Target, the spore coat protein CotF from Bacillaceae: MRHRYNPNEHIHPYYYYPWYDIYRSYQPTTQRQNYPEVDPTQFKESAAAFQELLNDASELLGRLSESEEFAFDVMTAAQEDDLEEVKRLLESTGIHNEVEIDYNPDGITMMMQTDVEGLDCCHLEMDLRW

Starting design, a 73-residue minibinder: GSEKRGKVEAEVTITSKGGNRIKLWATFPFDADDEREKELAELAAELIIDAVVELAKGNPNVASIEPRIRIFN

Predicted structure:
Amino acid sequence: MRHRYNPNEHIHPYYYYPWYDIYRSYQPTTQRQNYPEVDPTQFKESAAAFQELLNDASELLGRLSESEEFAFDVMTAAQEDDLEEVKRLLESTGIHNEVEIDYNPDGITMMMQTDVEGLDCCHLEMDLRW
Amino acid sequence: GSEKRGKVEAEVTITSKGGNRIKLWATFPFDADDEREKELAELAAELIIDAVVELAKGNPNVASIEPRIRIFN
Repeated sequence: MRHRYNPNEHIHPYYYYPWYDIYRSYQPTTQRQNYPEVDPTQFKESAAAFQELLNDASELLGRLSESEEFAFDVMTAAQEDDLEEVKRLLESTGIHNEVEIDYNPDGITMMMQTDVEGLDCCHLEMDLRW
Repeated sequence: GSEKRGKVEAEVTITSKGGNRIKLWATFPFDADDEREKELAELAAELIIDAVVELAKGNPNVASIEPRIRIFN
């Protein structure tokens, strides 16, 4: 099921968030005072893993948007079907996670994954058009 | 292995004004016979989605944000 979100809407953002009822369980700690046996370890590790993936994604996008030379080098390597060079260039940005790459004439898909013990977490996929 | 493993899948799809797309997801397993573990998995999924949505809302290049939570028994 797909919903459109309009960030410019000023009135009542709850009308545009399909996850509004989900957010009510996000309420302050007073609702959680009776959880004495909760172990937050998996949650904290998952949050950190997602933060790391988002930071890596931001670094990649920033480098591609700020440097025409870098973007040109990535596109050129992909046009030459030099997968190892595309991967080397993307990973040279200092990101923490290995990048899996798939590309075609319409664009490039970059996939990163960080493992959290005992979970199938966490994954990020970016589709960029060229 | 237990035949009653469930999971909660958290997913956020972010589409830019230029048509670029970012999709993030994670799954949080739970023992179907353990209501506390299930509730914790649901909470984790909700909090992760909230954090990602708040980050994406701050970016002026974002055209849409599509959060999803799915629970599998």

The binder's second strand paired with the target strand running from Leu119 to Arg129. Beside this pairing, the target's helical residues Phe43, Phe50 and Leu54 offered a hydrophobic surface to the binder's strand and helix. All structures and binding outcomes here were computed, and none were measured.

## Round 1

Replacing glutamate 9 with arginine, isoleucine 22 with leucine and alanine 44 with asparagine was predicted to benefit binding, and gave the current lead. The binder's Leu22 kept the packing against target Leu124 and Met126, while its Asn44 traded contact with target Phe43 for a hydrogen bond to Gln42. Position 9 made no steady contact. The pose shifted, and no single replacement could be credited.

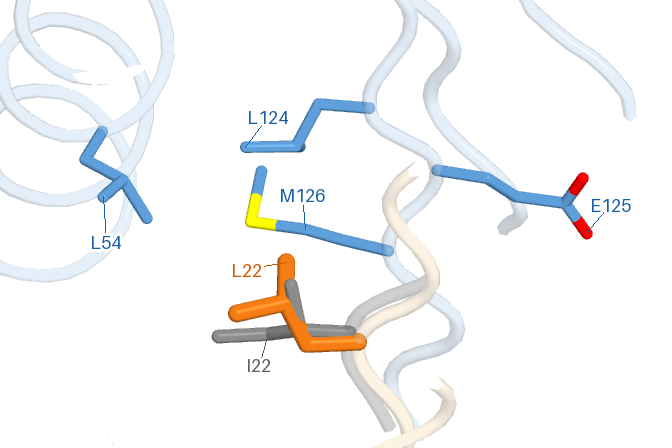
Isoleucine 22 to leucine near target Leu124 and Met126, with the old side chain gray, the new one orange and target residues blue. Here and below, any dashes link polar atoms that lie close in one sampled model; the description keeps to bonds found in a majority of the models.

## Round 2

Predicted binding after threonine 27 to isoleucine and phenylalanine 28 to tyrosine was improved, and both were carried forward. The binder's Ile27 kept the backbone hydrogen bond and packing with target Asp120. Its Tyr28 still lay against target Leu119 and added a hydrogen bond to Ser46, a plausible benefit of giving the ring a hydroxyl.

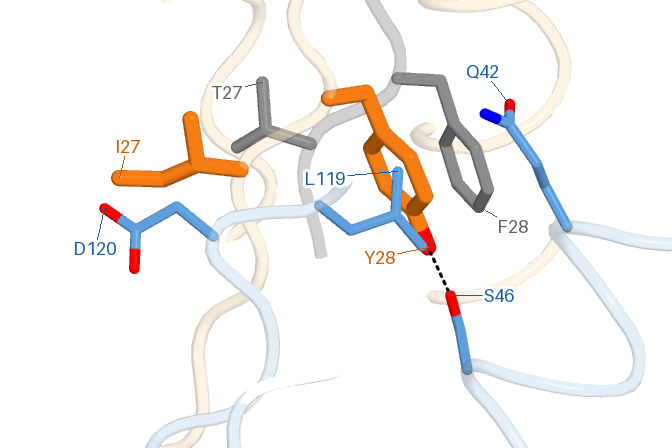
Threonine 27 to isoleucine and phenylalanine 28 to tyrosine, with target Ser46, Leu119 and Asp120.

## Round 3

There was reason to expect that isoleucine 48 to tyrosine, proline 67 to valine and arginine 68 to tryptophan made binding far weaker. No reliable complex emerged. Of these binder positions, only 48 had steady contacts, with target Phe43, Ser46, Ala47 and Phe50. A rigid ring may have crowded that space.

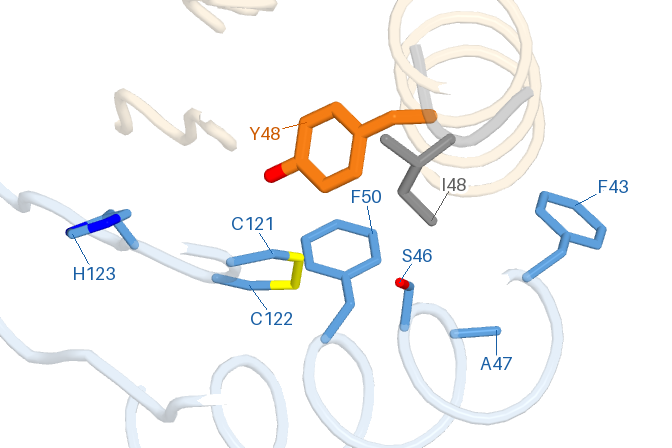
Isoleucine 48 to tyrosine, with target Phe43, Ser46, Ala47 and Phe50.

## Round 4

This round examined arginine 21 to phenylalanine and valine 53 to isoleucine. Predicted binding was diminished. The binder's Phe21 kept the backbone pairing with target Asp127 but could not form arginine's salt bridge, the likeliest cost. Position 53 stayed out of steady contact.

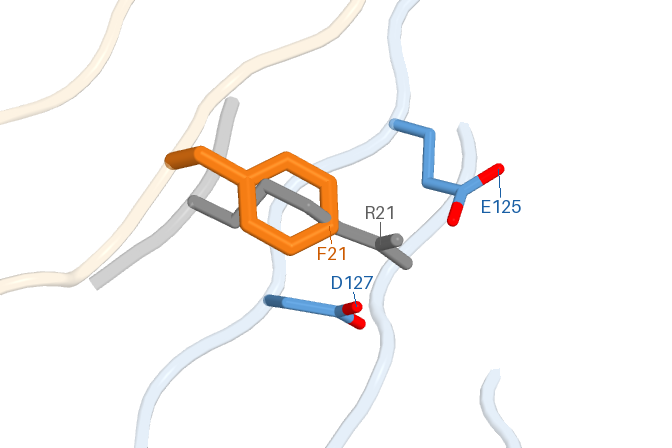
Arginine 21 to phenylalanine, with target Glu125 and Asp127.

## Round 5

Following glycine 18 to lysine, tyrosine 28 to proline and alanine 51 to tyrosine, modelled binding was reduced. The binder's Pro28, a residue poorly suited to strands, lost target Ser46 and Leu119 and only grazed Gln42. Its Tyr51 left target Phe43 to hydrogen-bond with Gln51, and its Lys18 found no steady partner. Binder Asn44 also lost its bond to target Gln42.

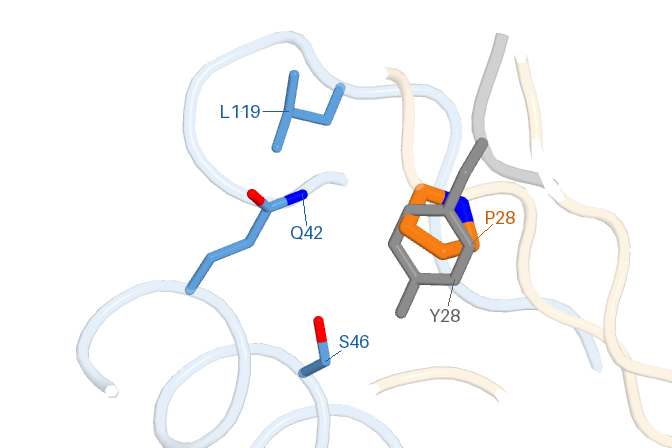
Tyrosine 28 to proline, with target Gln42, Ser46 and Leu119.

## Round 6

The variant with leucine 24 to valine and tryptophan 25 to tyrosine showed a loss of predicted affinity. The binder's Val24 still met target Phe50 and Leu124 but no longer reached Leu54. Its Tyr25 kept target His123 and lost Glu125. Both side chains were smaller, so thinner packing was a reasonable explanation.

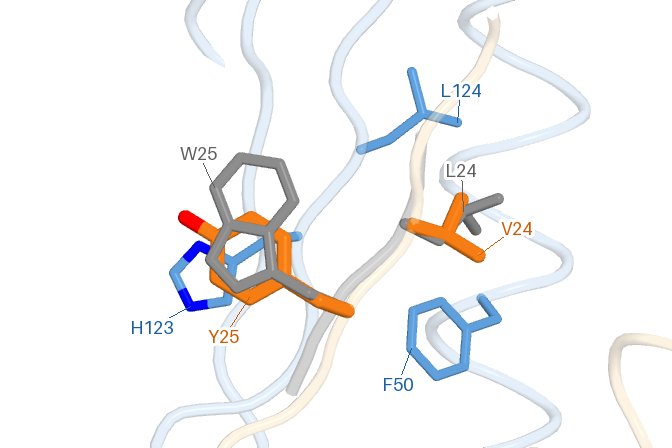
Leucine 24 to valine and tryptophan 25 to tyrosine, with target Phe50, His123 and Leu124.

## Round 7

For predicted binding, tryptophan 25 to asparagine with tyrosine 28 to glutamate was severely detrimental. The binder could not be placed with confidence. Its rings had covered target His123, Glu125 and Leu119, surface that smaller polar side chains probably could not cover.

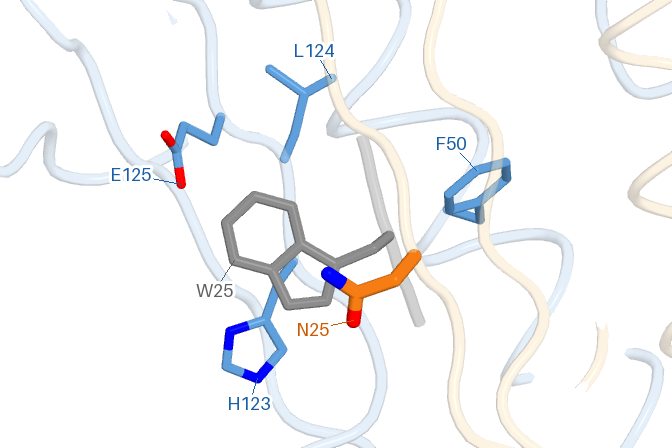
Tryptophan 25 to asparagine, with target His123 and Glu125.

## Round 8

Computed binding after proline 29 to leucine, leucine 47 to glutamate and arginine 68 to methionine was reduced. The binder's Leu29 lost proline's contact with target Leu119. Its Glu47 still touched target Phe43, but a charge presumably suited that ring less well. Position 68 had no steady contact either way.

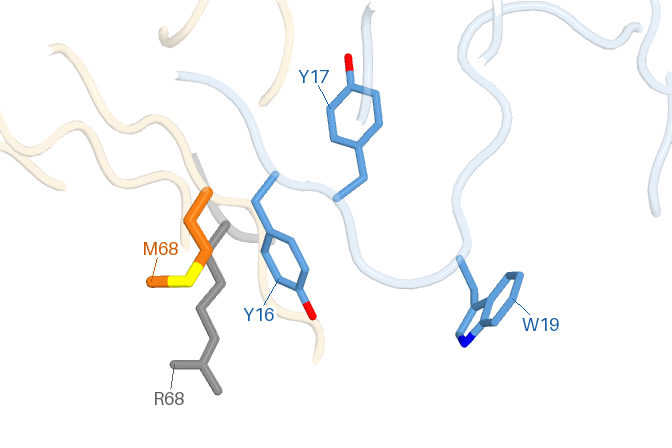
Arginine 68 to methionine, with target Tyr16, Tyr17 and Trp19.

## Round 9

Asparagine 44 to histidine with glutamate 46 to aspartate was expected to make binding neither stronger nor weaker, and the current lead stood. The binder's His44 kept the hydrogen bond to target Gln42 and added packing on Gln42 and Phe43. Its Asp46 formed a salt bridge with target Arg32. Why the extra contacts brought no gain was unclear.

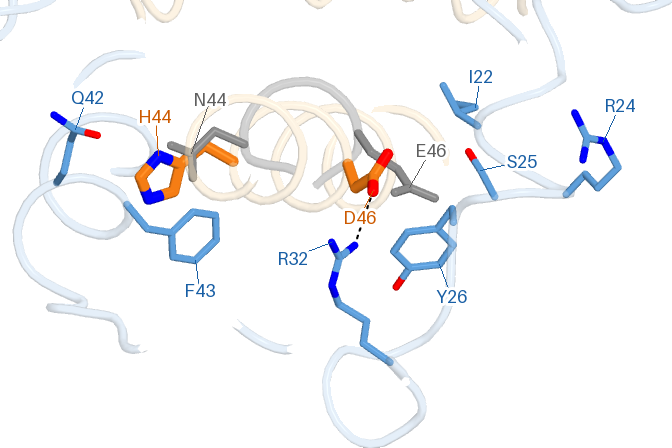
Asparagine 44 to histidine and glutamate 46 to aspartate, with target Arg32, Gln42 and Phe43.

## Round 10

Here lysine 23 to tyrosine and lysine 57 to tyrosine were examined, and predicted binding was diminished. The binder's Tyr23 added packing on target Glu125, and its Tyr57 reached target Ile11, but its Trp25 lost Glu125. Removing a positive charge beside that target glutamate may also have mattered.

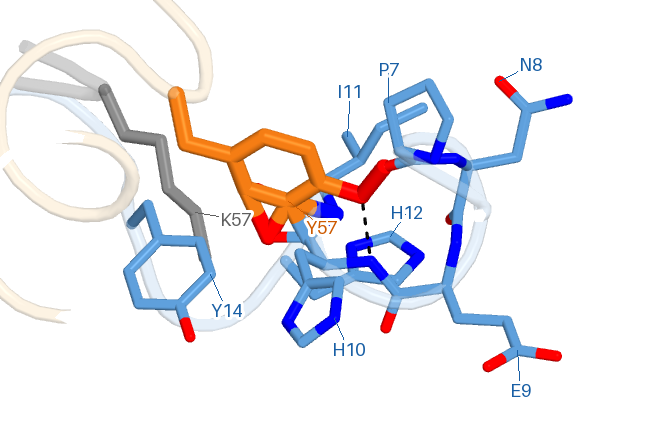
Lysine 57 to tyrosine, with target His10, Ile11 and His12.

## Round 11

Following isoleucine 48 to methionine, valine 52 to tryptophan and glutamate 54 to aspartate, computed binding was enhanced, and the variant became the current lead. The binder's flexible Met48 kept target Phe43, Ser46 and Phe50, though not Ala47. Its Trp52 made a new contact with target Phe50, and this aromatic packing may have helped. Position 54 had no steady contact. In the shifted pose, binder Ile27 paired with the backbone of target Cys121 instead of Asp120.

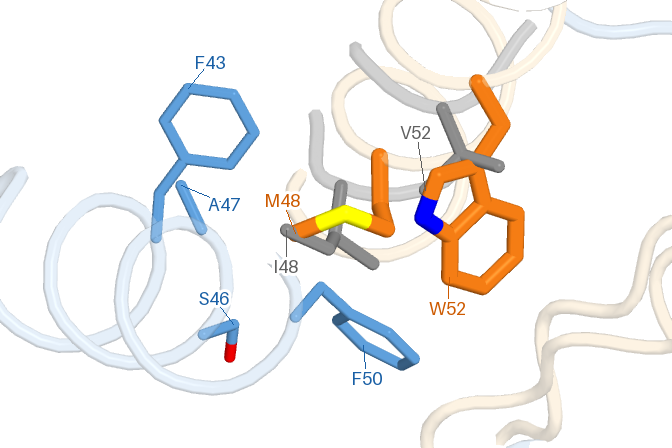
Isoleucine 48 to methionine and valine 52 to tryptophan, with target Phe43, Ser46, Ala47 and Phe50.

## Round 12

Leucine 47 to phenylalanine left predicted affinity about level and was not kept. Either binder side chain rested on target Phe43, suggesting that a ring offered little beyond leucine's hydrophobic contact.

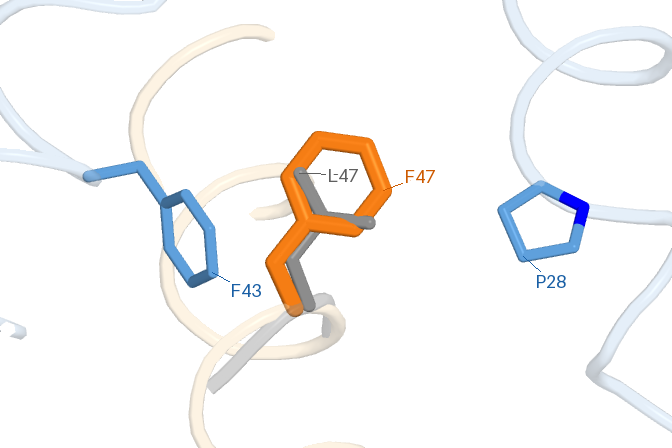
Leucine 47 to phenylalanine, with target Pro28 and Phe43.

## Round 13

Leucine 22 to tryptophan with leucine 24 to glutamine was predicted to be highly detrimental to binding. No dependable pose was found. Both binder leucines had touched target Leu124, and Leu24 also met target Phe50. Extra bulk or a polar amide could have disrupted this hydrophobic cluster.

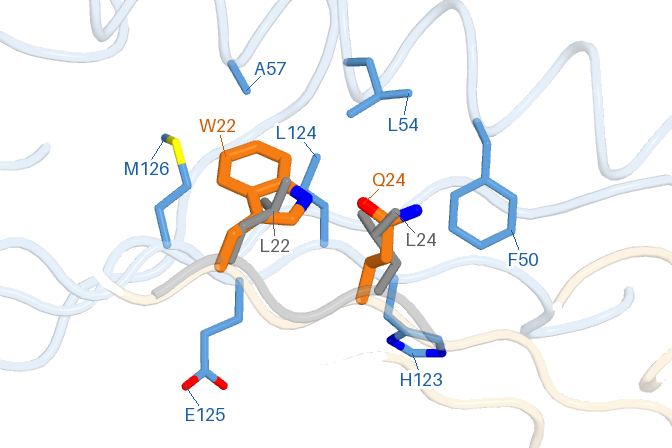
Leucine 22 to tryptophan and leucine 24 to glutamine, with target Phe50, Leu54, Leu124 and Met126.

## Round 14

Modelled binding after leucine 22 to histidine, proline 29 to leucine and proline 67 to tyrosine was sharply reduced. The binder's more polar His22 touched target Met126 instead of Leu124, and its Leu29 left target Leu119, merely brushing Gly118. Either lost contact may have contributed. Position 67 remained without a steady partner.

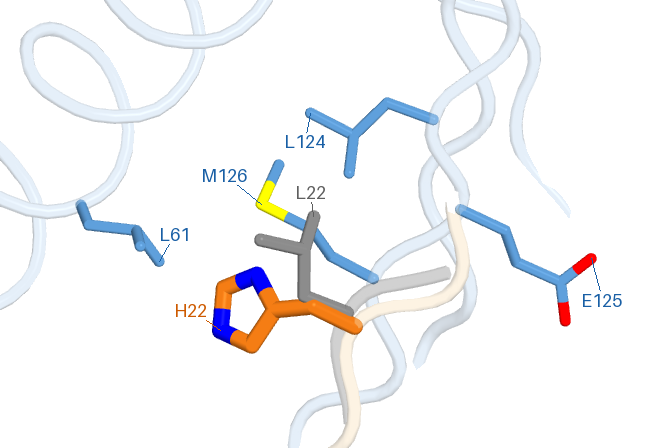
Leucine 22 to histidine, with target Leu124 and Met126.

## Round 15

There was reason to expect that leucine 24 to isoleucine weakened binding. The binder's Ile24 kept target Phe50 but lost Leu124, and its Ile27 slipped back to target Asp120. This lone replacement preserved size and hydrophobicity, so shape appeared to matter: isoleucine, like valine, branches next to the backbone.

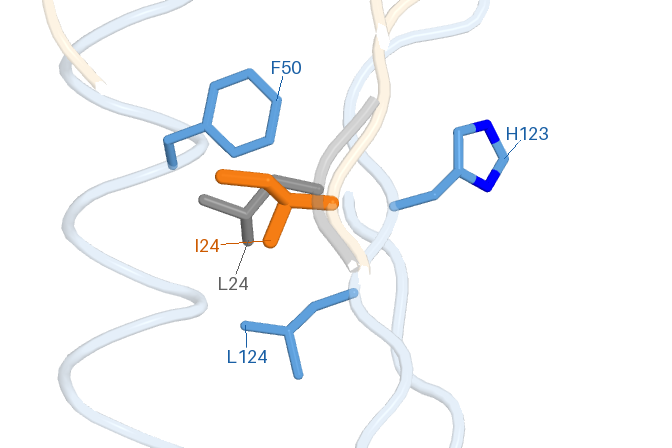
Leucine 24 to isoleucine, with target Phe50, His123 and Leu124.

## Round 16

This round examined lysine 23 to arginine and leucine 55 to methionine. Predicted binding was enhanced, and both entered the current lead. The binder's Arg23 added packing and a salt bridge to its backbone pairing with target Glu125. Its Met55 settled against target Leu54, which leucine had only skimmed. Either could have supplied the gain.

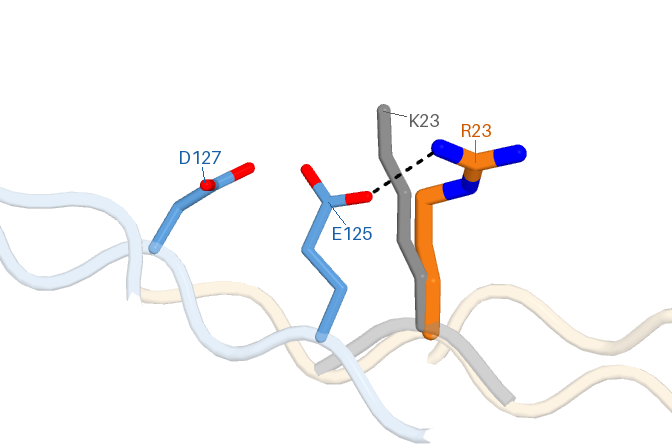
Lysine 23 to arginine, with target Glu125 and Asp127.

## Round 17

Following leucine 22 to methionine, leucine 24 to glutamine and isoleucine 27 to methionine, computed binding was greatly reduced. The binder's Met22 touched target Leu124 and Met126, but its Gln24 lost target Leu54 and Leu124, keeping only Phe50. Its Met27 paired with target Asp120 rather than Cys121. As in round 13, a polar group at position 24 was a likely contributor.

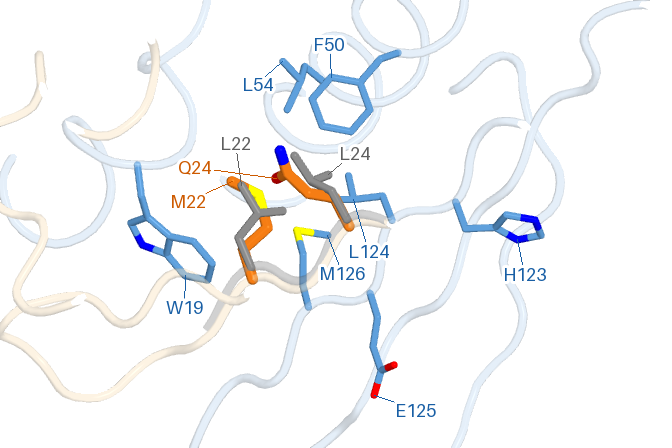
Leucine 22 to methionine and leucine 24 to glutamine, with target Phe50, Leu54, Leu124 and Met126.

## Round 18

The variant with aspartate 50 to glutamate and methionine 55 to phenylalanine lost predicted affinity. Binder position 50 had no steady contact, and Phe55 still met target Leu54. Binder Tyr28 lost target Gln42 as the pose moved, but the contacts did not clearly explain the decline.

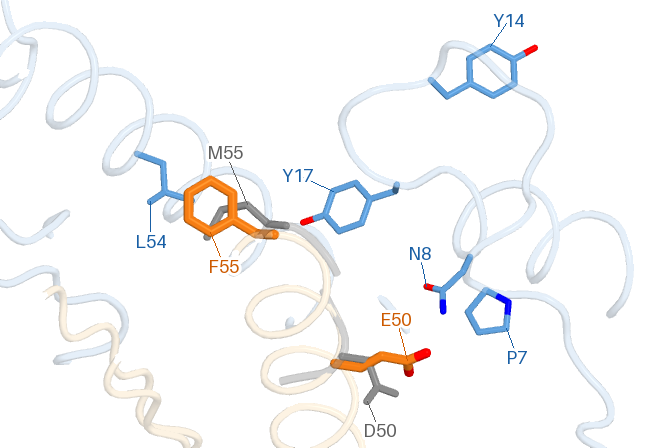
Aspartate 50 to glutamate and methionine 55 to phenylalanine, with target Tyr14, Tyr17 and Leu54.

## Round 19

For predicted binding, isoleucine 27 to tyrosine was beneficial, and it was kept. The binder's Tyr27 preserved the backbone bond to target Cys121 and added packing on Asp120 and His123. The broad ring probably helped by covering more of the target strand. Elsewhere, binder Leu43 gained target Tyr35, and binder Tyr28 lost target Gln42.

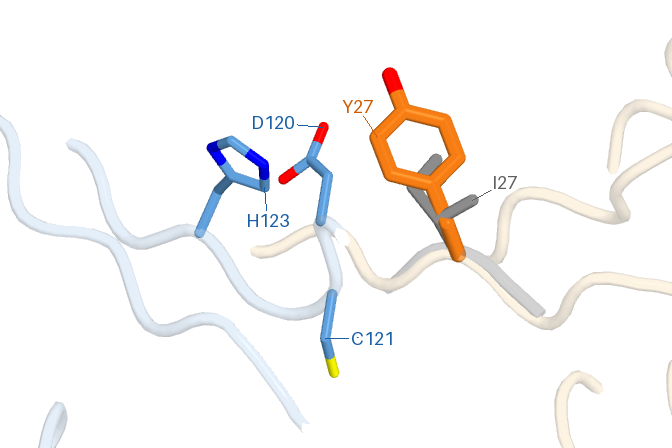
Isoleucine 27 to tyrosine, with target Asp120, Cys121 and His123.

## The final design

The best design combined the replacements of rounds 1, 2, 11, 16 and 19, and was predicted to bind far better than the start, with a confidently modelled interface: GSEKRGKVRAEVTITSKGGNRLRLWAYYPFDADDEREKELAELNAELMIDAWVDMAKGNPNVASIEPRIRIFN

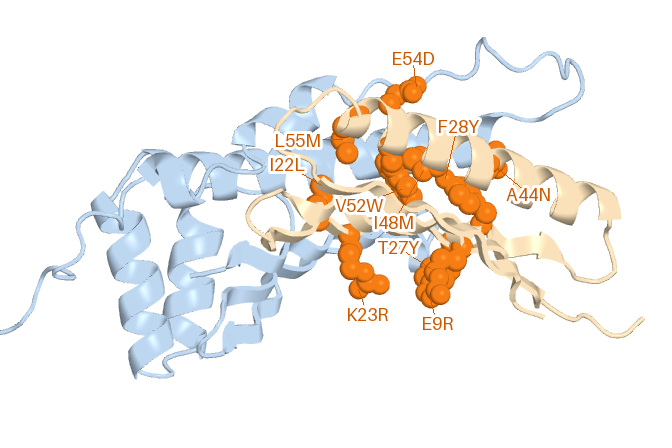
The final complex, with the target pale blue, the binder pale orange and side chains differing from the start as orange spheres.

The predictions favored a binder strand paired with target Cys121 to Arg129, with different chemistry on its two faces. On one face, binder Arg21 and Arg23 met target Asp127 and Glu125, while Trp25 and Tyr27 covered target His123. On the other, binder Leu22 and Leu24 met target Leu124, with Leu24 also reaching target Phe50 and Leu54. Binder Tyr28 offered a hydroxyl to target Ser46.

On the binder's helix, the predictions favored leucine or phenylalanine at 47 against target Phe43, methionine at 48 and tryptophan at 52 against target Phe50, and methionine at 55 against target Leu54. Most of these preferences came from combined replacements. Only tyrosine at 27, leucine at 24 and the tolerance at 47 were tested alone.

The predictions argued against isoleucine at binder position 24 and, less directly, valine or glutamine there. With the same caution, they disfavored histidine or tryptophan at 22, tyrosine at 48, and giving up the charges at 21 and 23, the rings at 25 and 28, or the proline at 29.